The target is 3-hydroxylacyl-ACP dehydratase from Pseudomonadota.

Target sequence: MCLLDMVELWSKSEIVCRTSSHRFPDNPLRANGALGIGNGIEYAAQAMAVHGALLADQDETPAVGYLTSVRDVHWQRTRLDDISSDLTIRAERISGNNINILYNFAVLAEGATLLTGRASVMLNTENL

Starting minibinder: REVTGFDLDVSAVDPDDPDGLPKVTLELRDEDGEIVASAETTVELSEDEDKPVEILVATDDGREYVLTATFRNVNGIPVLVRIPGLTELN

Nothing here is measured; every structure and every effect on binding is a prediction.

We begin with L to M at position 80 of the binder, and it is expected to help. Leucine rests against the target's L67 and shares a backbone hydrogen bond with it. Methionine does the same and also reaches target T68 and S69, probably because its flexible chain can lie along that strand. Elsewhere, binder F6 gains contact with target I41, and binder D9 with target S69. This mutant becomes the template, the best design so far, on which we make further substitutions.

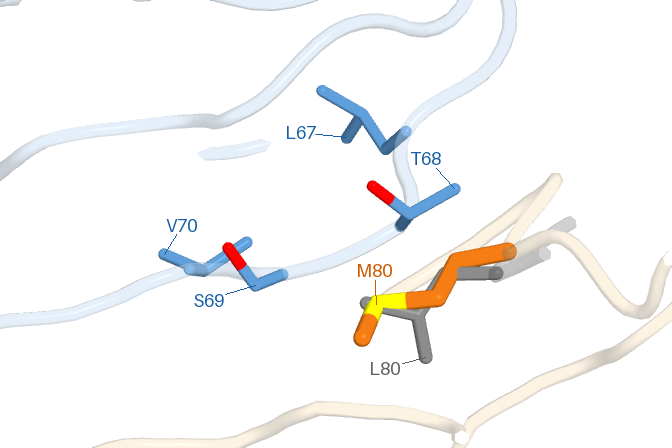
L to M at position 80 beside target L67, T68, S69 and V70, with the old side chain in gray, the new one in orange and target residues in blue. These views use one predicted model apiece and draw its polar contacts as dashes; some don't hold up in repeat predictions, and the text doesn't count them.

Now take N to H at position 75. Predicted binding is about the same, so the template stays. Either side chain in this binder loop only grazes the target's N124, which suggests there is little to gain or lose. Binder I83 slips off target I41 at no evident cost.

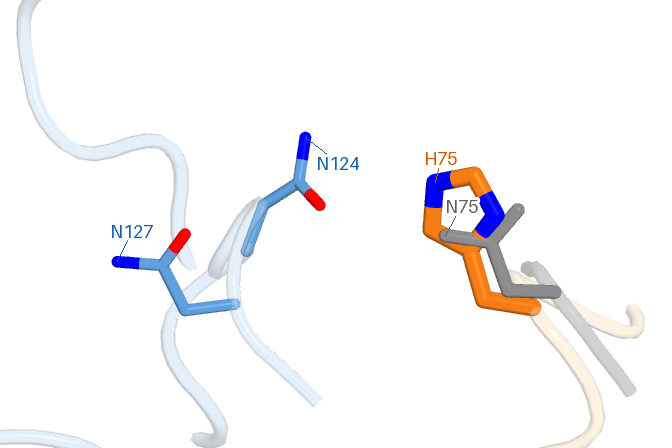
N to H at position 75, near target N124 and N127.

R to Y at position 82 is expected neither to help nor to hurt. The arginine has no lasting partner on the target, and the tyrosine merely brushes the target's E42. An aromatic ring seems to offer little without a surface to lie against, and we keep the arginine.

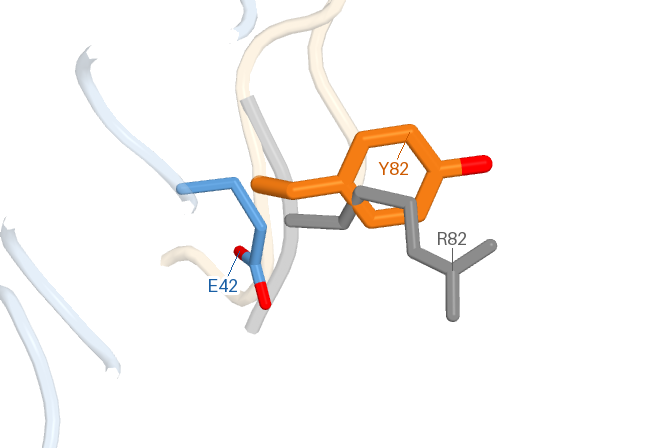
R to Y at position 82, with target E42.

The next mutant combines G to P at position 5, D to N at position 7 and P to V at position 84. It is predicted to destabilize the complex. The binder's P5 leans on target H74, its N7 keeps the aspartate's contacts with target R71 and D72, and position 84 stays peripheral. But backbone hydrogen bonds vanish between binder T4 and target W75 and between binder V10 and target T68, and binder F6 leaves target I41. Proline may distort the binder's first strand, though we cannot separate its effect from the others.

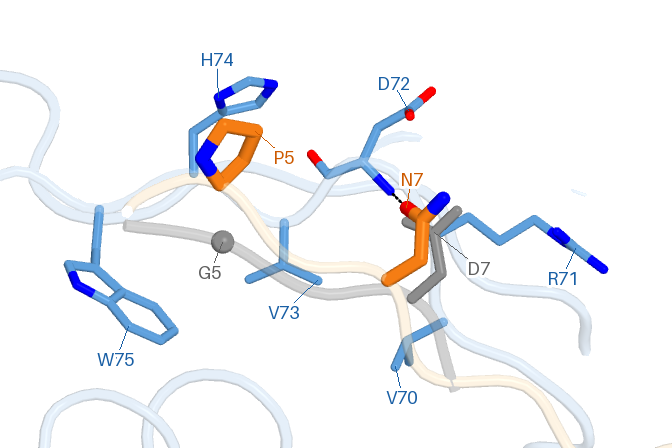
D to N at position 7 and G to P at position 5, along target V70 through W75.

Consider F to L at position 6, V to F at position 79 and M to W at position 80. By the model, this mutant is far less likely to bind. In the template, F6 touches target I41, V73 and W75, V79 meets target Y66, and M80 lies along target L67 to S69. The mutant cannot be placed reliably on the target, so we have no new contacts to explain the result.

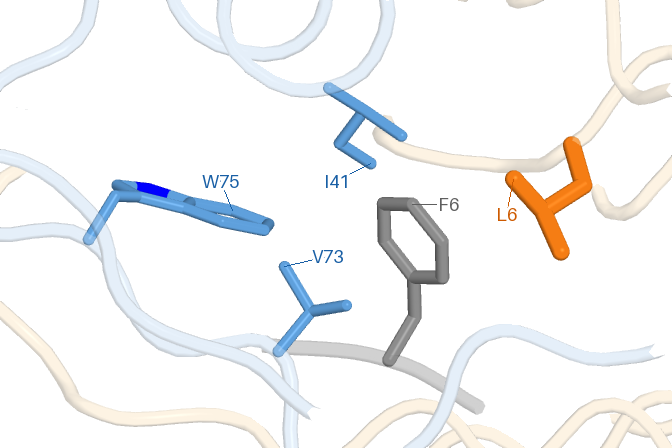
F to L at position 6, laid onto the template's pose beside target I41, V73 and W75.

Pairing M to L at position 80 with P to F at position 84 leaves predicted stability about unchanged. Leucine keeps target L67 and trades T68 and S69 for V70, while phenylalanine only skims target N39. Binder R82 finds target L29, and binder V3 loses target W75. Since methionine beat leucine on its own, the phenylalanine may be compensating indirectly. The template retains M80.

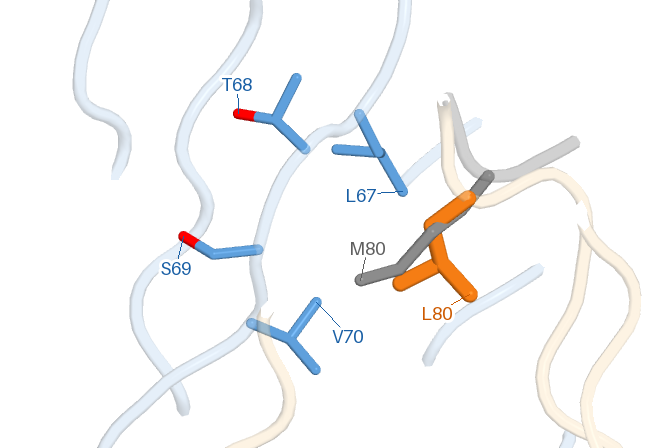
M to L at position 80, beside target L67, T68, S69 and V70.

Next come D to E at position 7 and L to I at position 8, which together are expected to hurt badly. Glutamate makes a salt bridge with target R71 and escapes the nearby negative charge of target D72, but gives up the aspartate's hydrogen bond to the D72 backbone. Isoleucine preserves the backbone pairing with target V70, while binder L86 comes away from target W75. Either substitution could be responsible, and a new salt bridge clearly does not guarantee a better prediction.

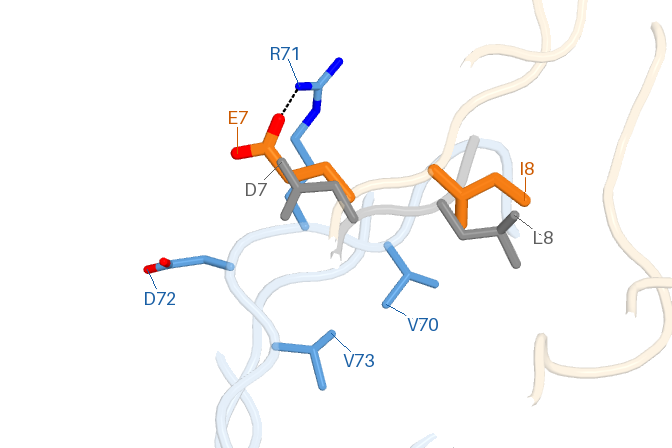
D to E at position 7 and L to I at position 8, facing target V70 through V73.

With D to S at position 9, V to P at position 81 and I to P at position 83, the model finds binding about as likely as before. Serine replaces the salt bridge to target R71 with a hydrogen bond. Binder P81 settles against target Y66, and binder P83 reaches beyond target I41 to E42, A45 and L67. Gains and losses may cancel here, and the template stands.

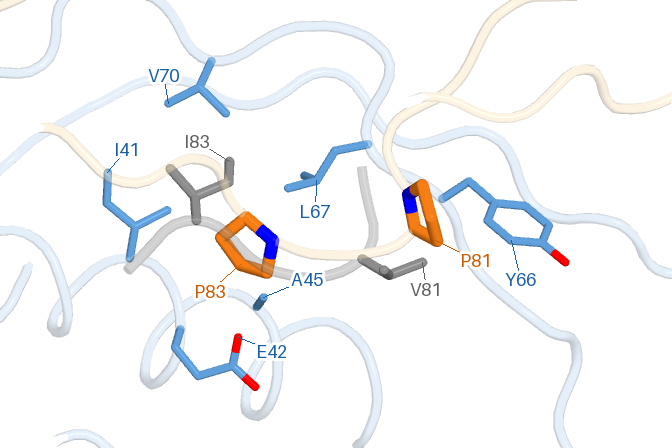
I to P at position 83 and V to P at position 81, among target I41, E42, A45, Y66, L67 and V70.

L to A at position 8, by itself, is predicted to destabilize the complex. The backbone hydrogen bond with target V70 survives, yet binder L86 again loses target W75, as it did in the mutant with isoleucine here. Perhaps leucine's size and shape support the binder's own fold and hold other residues in position.

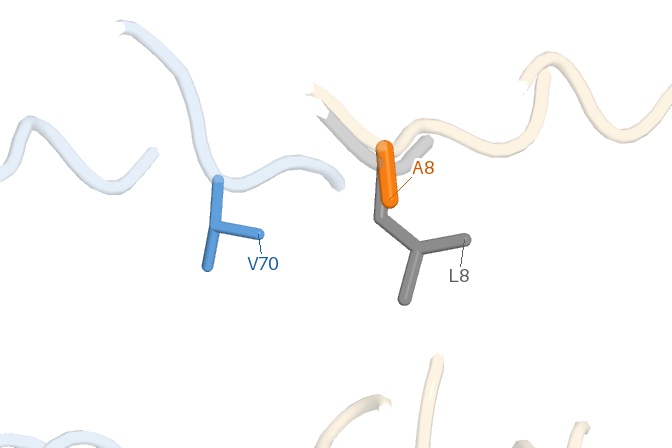
L to A at position 8, opposite target V70.

R to G at position 82 makes little predicted difference and is not kept. Neither residue holds on to the target. Binder N75 gains a hydrogen bond to target N124, while binder F6 loses target I41. Together with the tyrosine result, this suggests that the side chain at position 82 matters little.

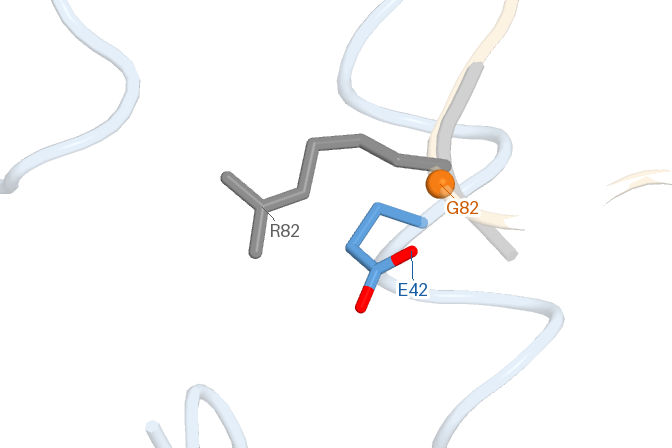
R to G at position 82, with target E42.

Now combine D to F at position 7 with R to N at position 82. This is predicted to destabilize the complex severely. Phenylalanine still lies against target R71, but its ring cannot supply the hydrogen bond to the backbone of target D72, and binder L86 parts from target W75. Position 82 remains out of contact and has tolerated other substitutions, so losing the aspartate is the likelier cause.

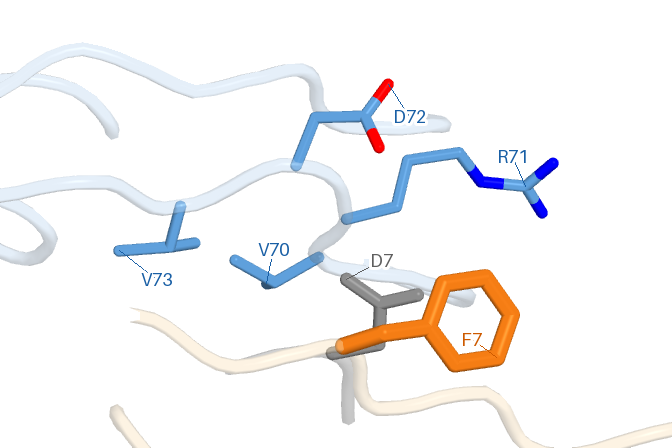
D to F at position 7, facing target V70, R71, D72 and V73.

R to W at position 72 of the binder is expected to hurt. Arginine lightly touches the target's Y66, whereas tryptophan finds no stable partner. The binder's first strand also suffers: F6 loses target I41, D9 loses target S69, and V10 loses its backbone bond to target T68. The bulky ring may shift how the binder sits.

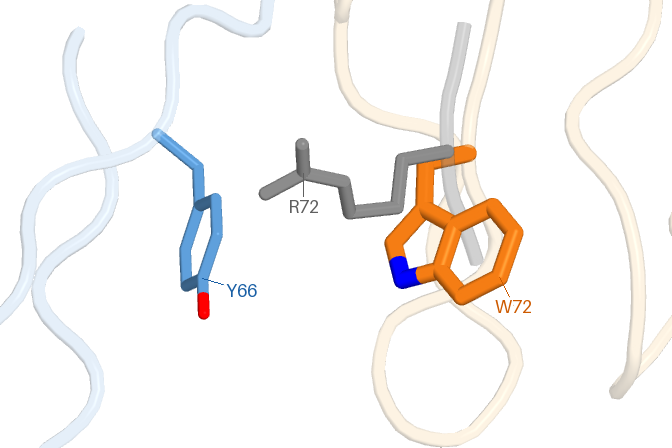
R to W at position 72, near target Y66.

A mutant with T to L at position 4 and G to Q at position 33 is less likely to bind, by the model. Position 4 keeps its backbone hydrogen bond with target W75, and position 33 stays at the fringe of target H74. The contacts do not explain this outcome.

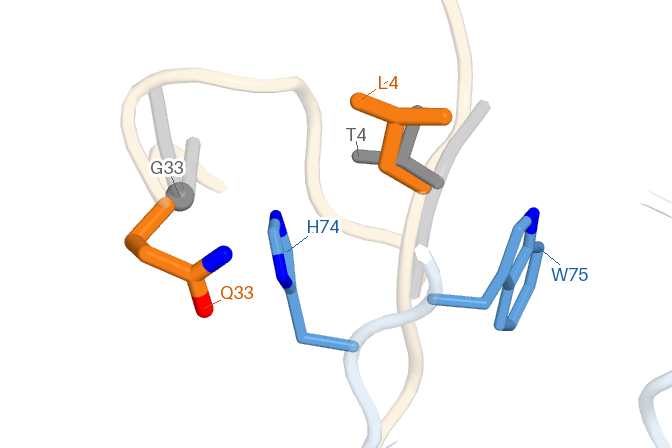
T to L at position 4 and G to Q at position 33, near target H74 and W75.

Take G to F at position 5, D to G at position 9 and L to R at position 86. The combination is expected to hurt a great deal. Phenylalanine gains contact with target D72 and H74, but its neighbor T4 loses the backbone bond to target W75. Glycine gives up the salt bridge to target R71, and arginine abandons the leucine's place on W75. The first strand seems to loosen at both ends, although no single substitution can be blamed.

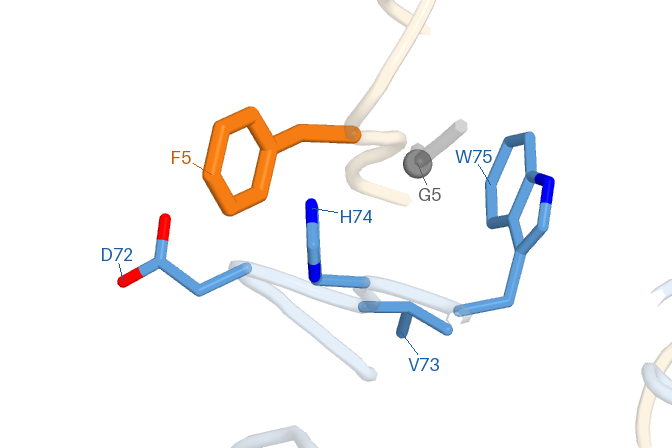
G to F at position 5, beside target D72, V73, H74 and W75.

V to W at position 3 with N to S at position 75 makes binding much less likely in the model. Tryptophan sits against target W75 as valine did, and serine drops a faint contact with target N124. The backbone of binder T4 gains a hydrogen bond to target H74, while binder D9 leaves target S69. These modest shifts do not account for so large an effect.

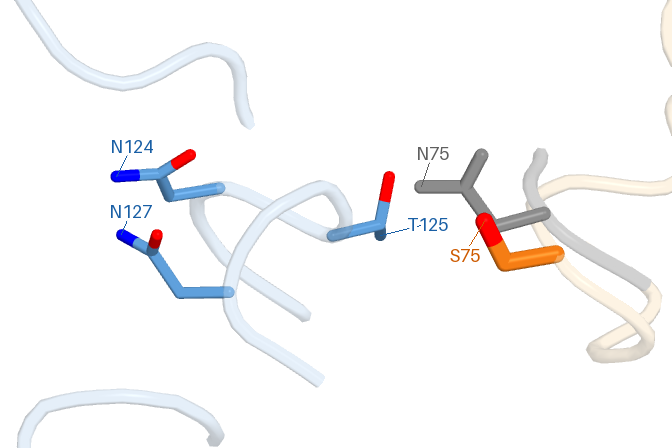
N to S at position 75, near target N124, T125 and N127.

Next we have F to Y at position 6, V to F at position 10 and V to A at position 74. They are predicted to destabilize the complex strongly. Tyrosine keeps target V73 and W75 but loses I41, possibly because its hydroxyl suits that nonpolar spot poorly. Position 10 loses its backbone bond with target T68, and alanine no longer reaches target Y66. Each substitution removes something, so all may contribute.

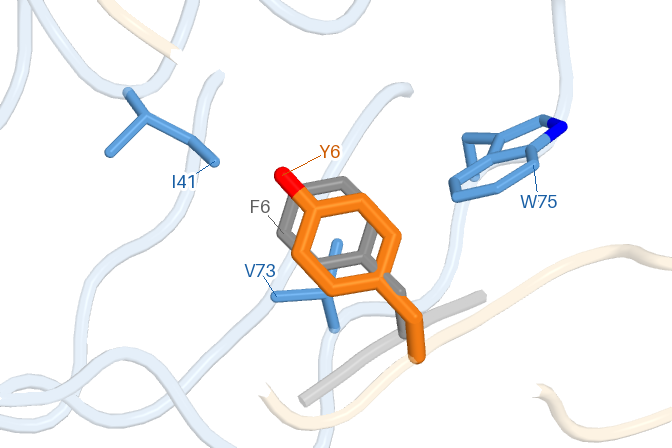
F to Y at position 6, with target I41, V73 and W75.

F to M at position 6 with P to A at position 84 is predicted to stabilize the complex. Methionine preserves the ring's contacts with target I41, V73 and W75, while alanine only brushes target L29 and N39. The gains are hydrogen bonds from the binder's backbone: V3 to target W75, I83 to target E42, and G85 to target N39. Removing proline may let its neighbors settle, or methionine may allow a closer fit. Both substitutions join M80 in the new template.

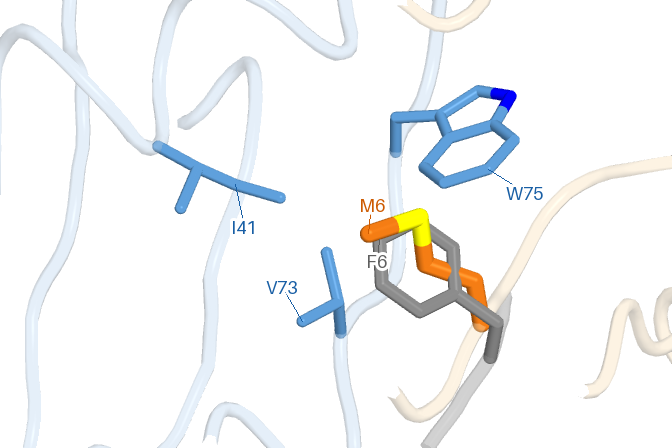
F to M at position 6, with target I41, V73 and W75.

On that template we try D to V at position 9, E to D at position 54 and E to R at position 88. This mutant is more likely to bind, by the model, and becomes the template. Valine gives up the salt bridge but nestles against target S69 and R71, and binder V10 now rests on target T68. Valine's preference for strands may contribute. Binder R88 adds a backbone hydrogen bond to target N32, which glutamate hardly touched, while position 54 stays off the interface. We cannot divide the credit among them.

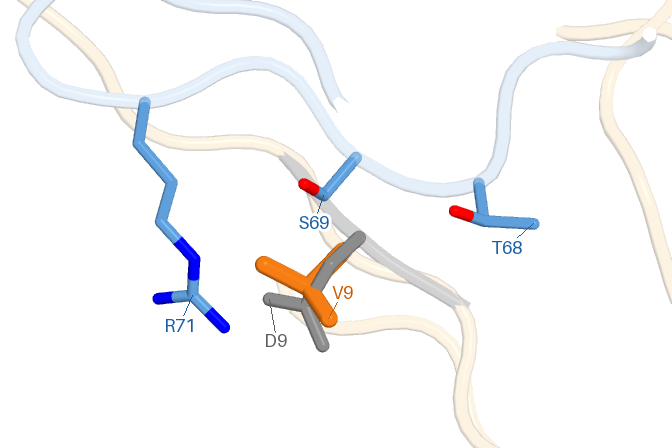
D to V at position 9, beside target T68, S69 and R71.

That mutant is the best design overall. It carries M6, V9, D54, M80, A84 and R88, its interface is modelled with confidence, and it is predicted to be far more likely to bind than the starting design.

Final sequence: REVTGMDLVVSAVDPDDPDGLPKVTLELRDEDGEIVASAETTVELSEDEDKPVDILVATDDGREYVLTATFRNVNGIPVMVRIAGLTRLN

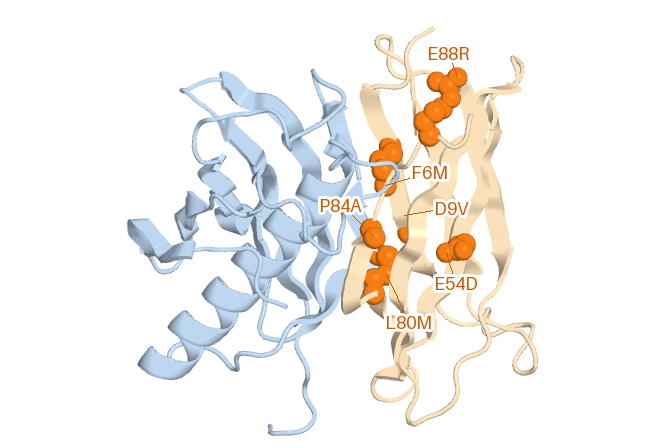
The whole final complex, with the target in pale blue, the binder in pale orange and side chains that differ from the start as orange spheres.

So what does this target want? The predictions favor backbone pairing, with binder positions 4, 6, 8 and 10 bonded to target W75, V73, V70 and T68, and positions 80 and 85 to target L67 and N39. Around that framework they favor moderately sized nonpolar side chains: methionine at 80 along target L67 to S69, methionine or phenylalanine at 6 against target I41, V73 and W75, and valine at 9, where a salt bridge appears dispensable. Binder V3 and L86 cover target W75, while binder V74, I77 and V79 cover the patch formed by target Y66 and M122.

The predictions also favor keeping the binder's D7, with its hydrogen bond to the target backbone, along with L8 and R72, whereas position 82 looks tolerant. They argue against shrinking position 8 or putting tryptophan at 72. Proline or added bulk in and beside the first strand also looks risky, though that evidence comes from combined substitutions. Above all, they discourage gaining a side-chain contact at the expense of backbone pairing.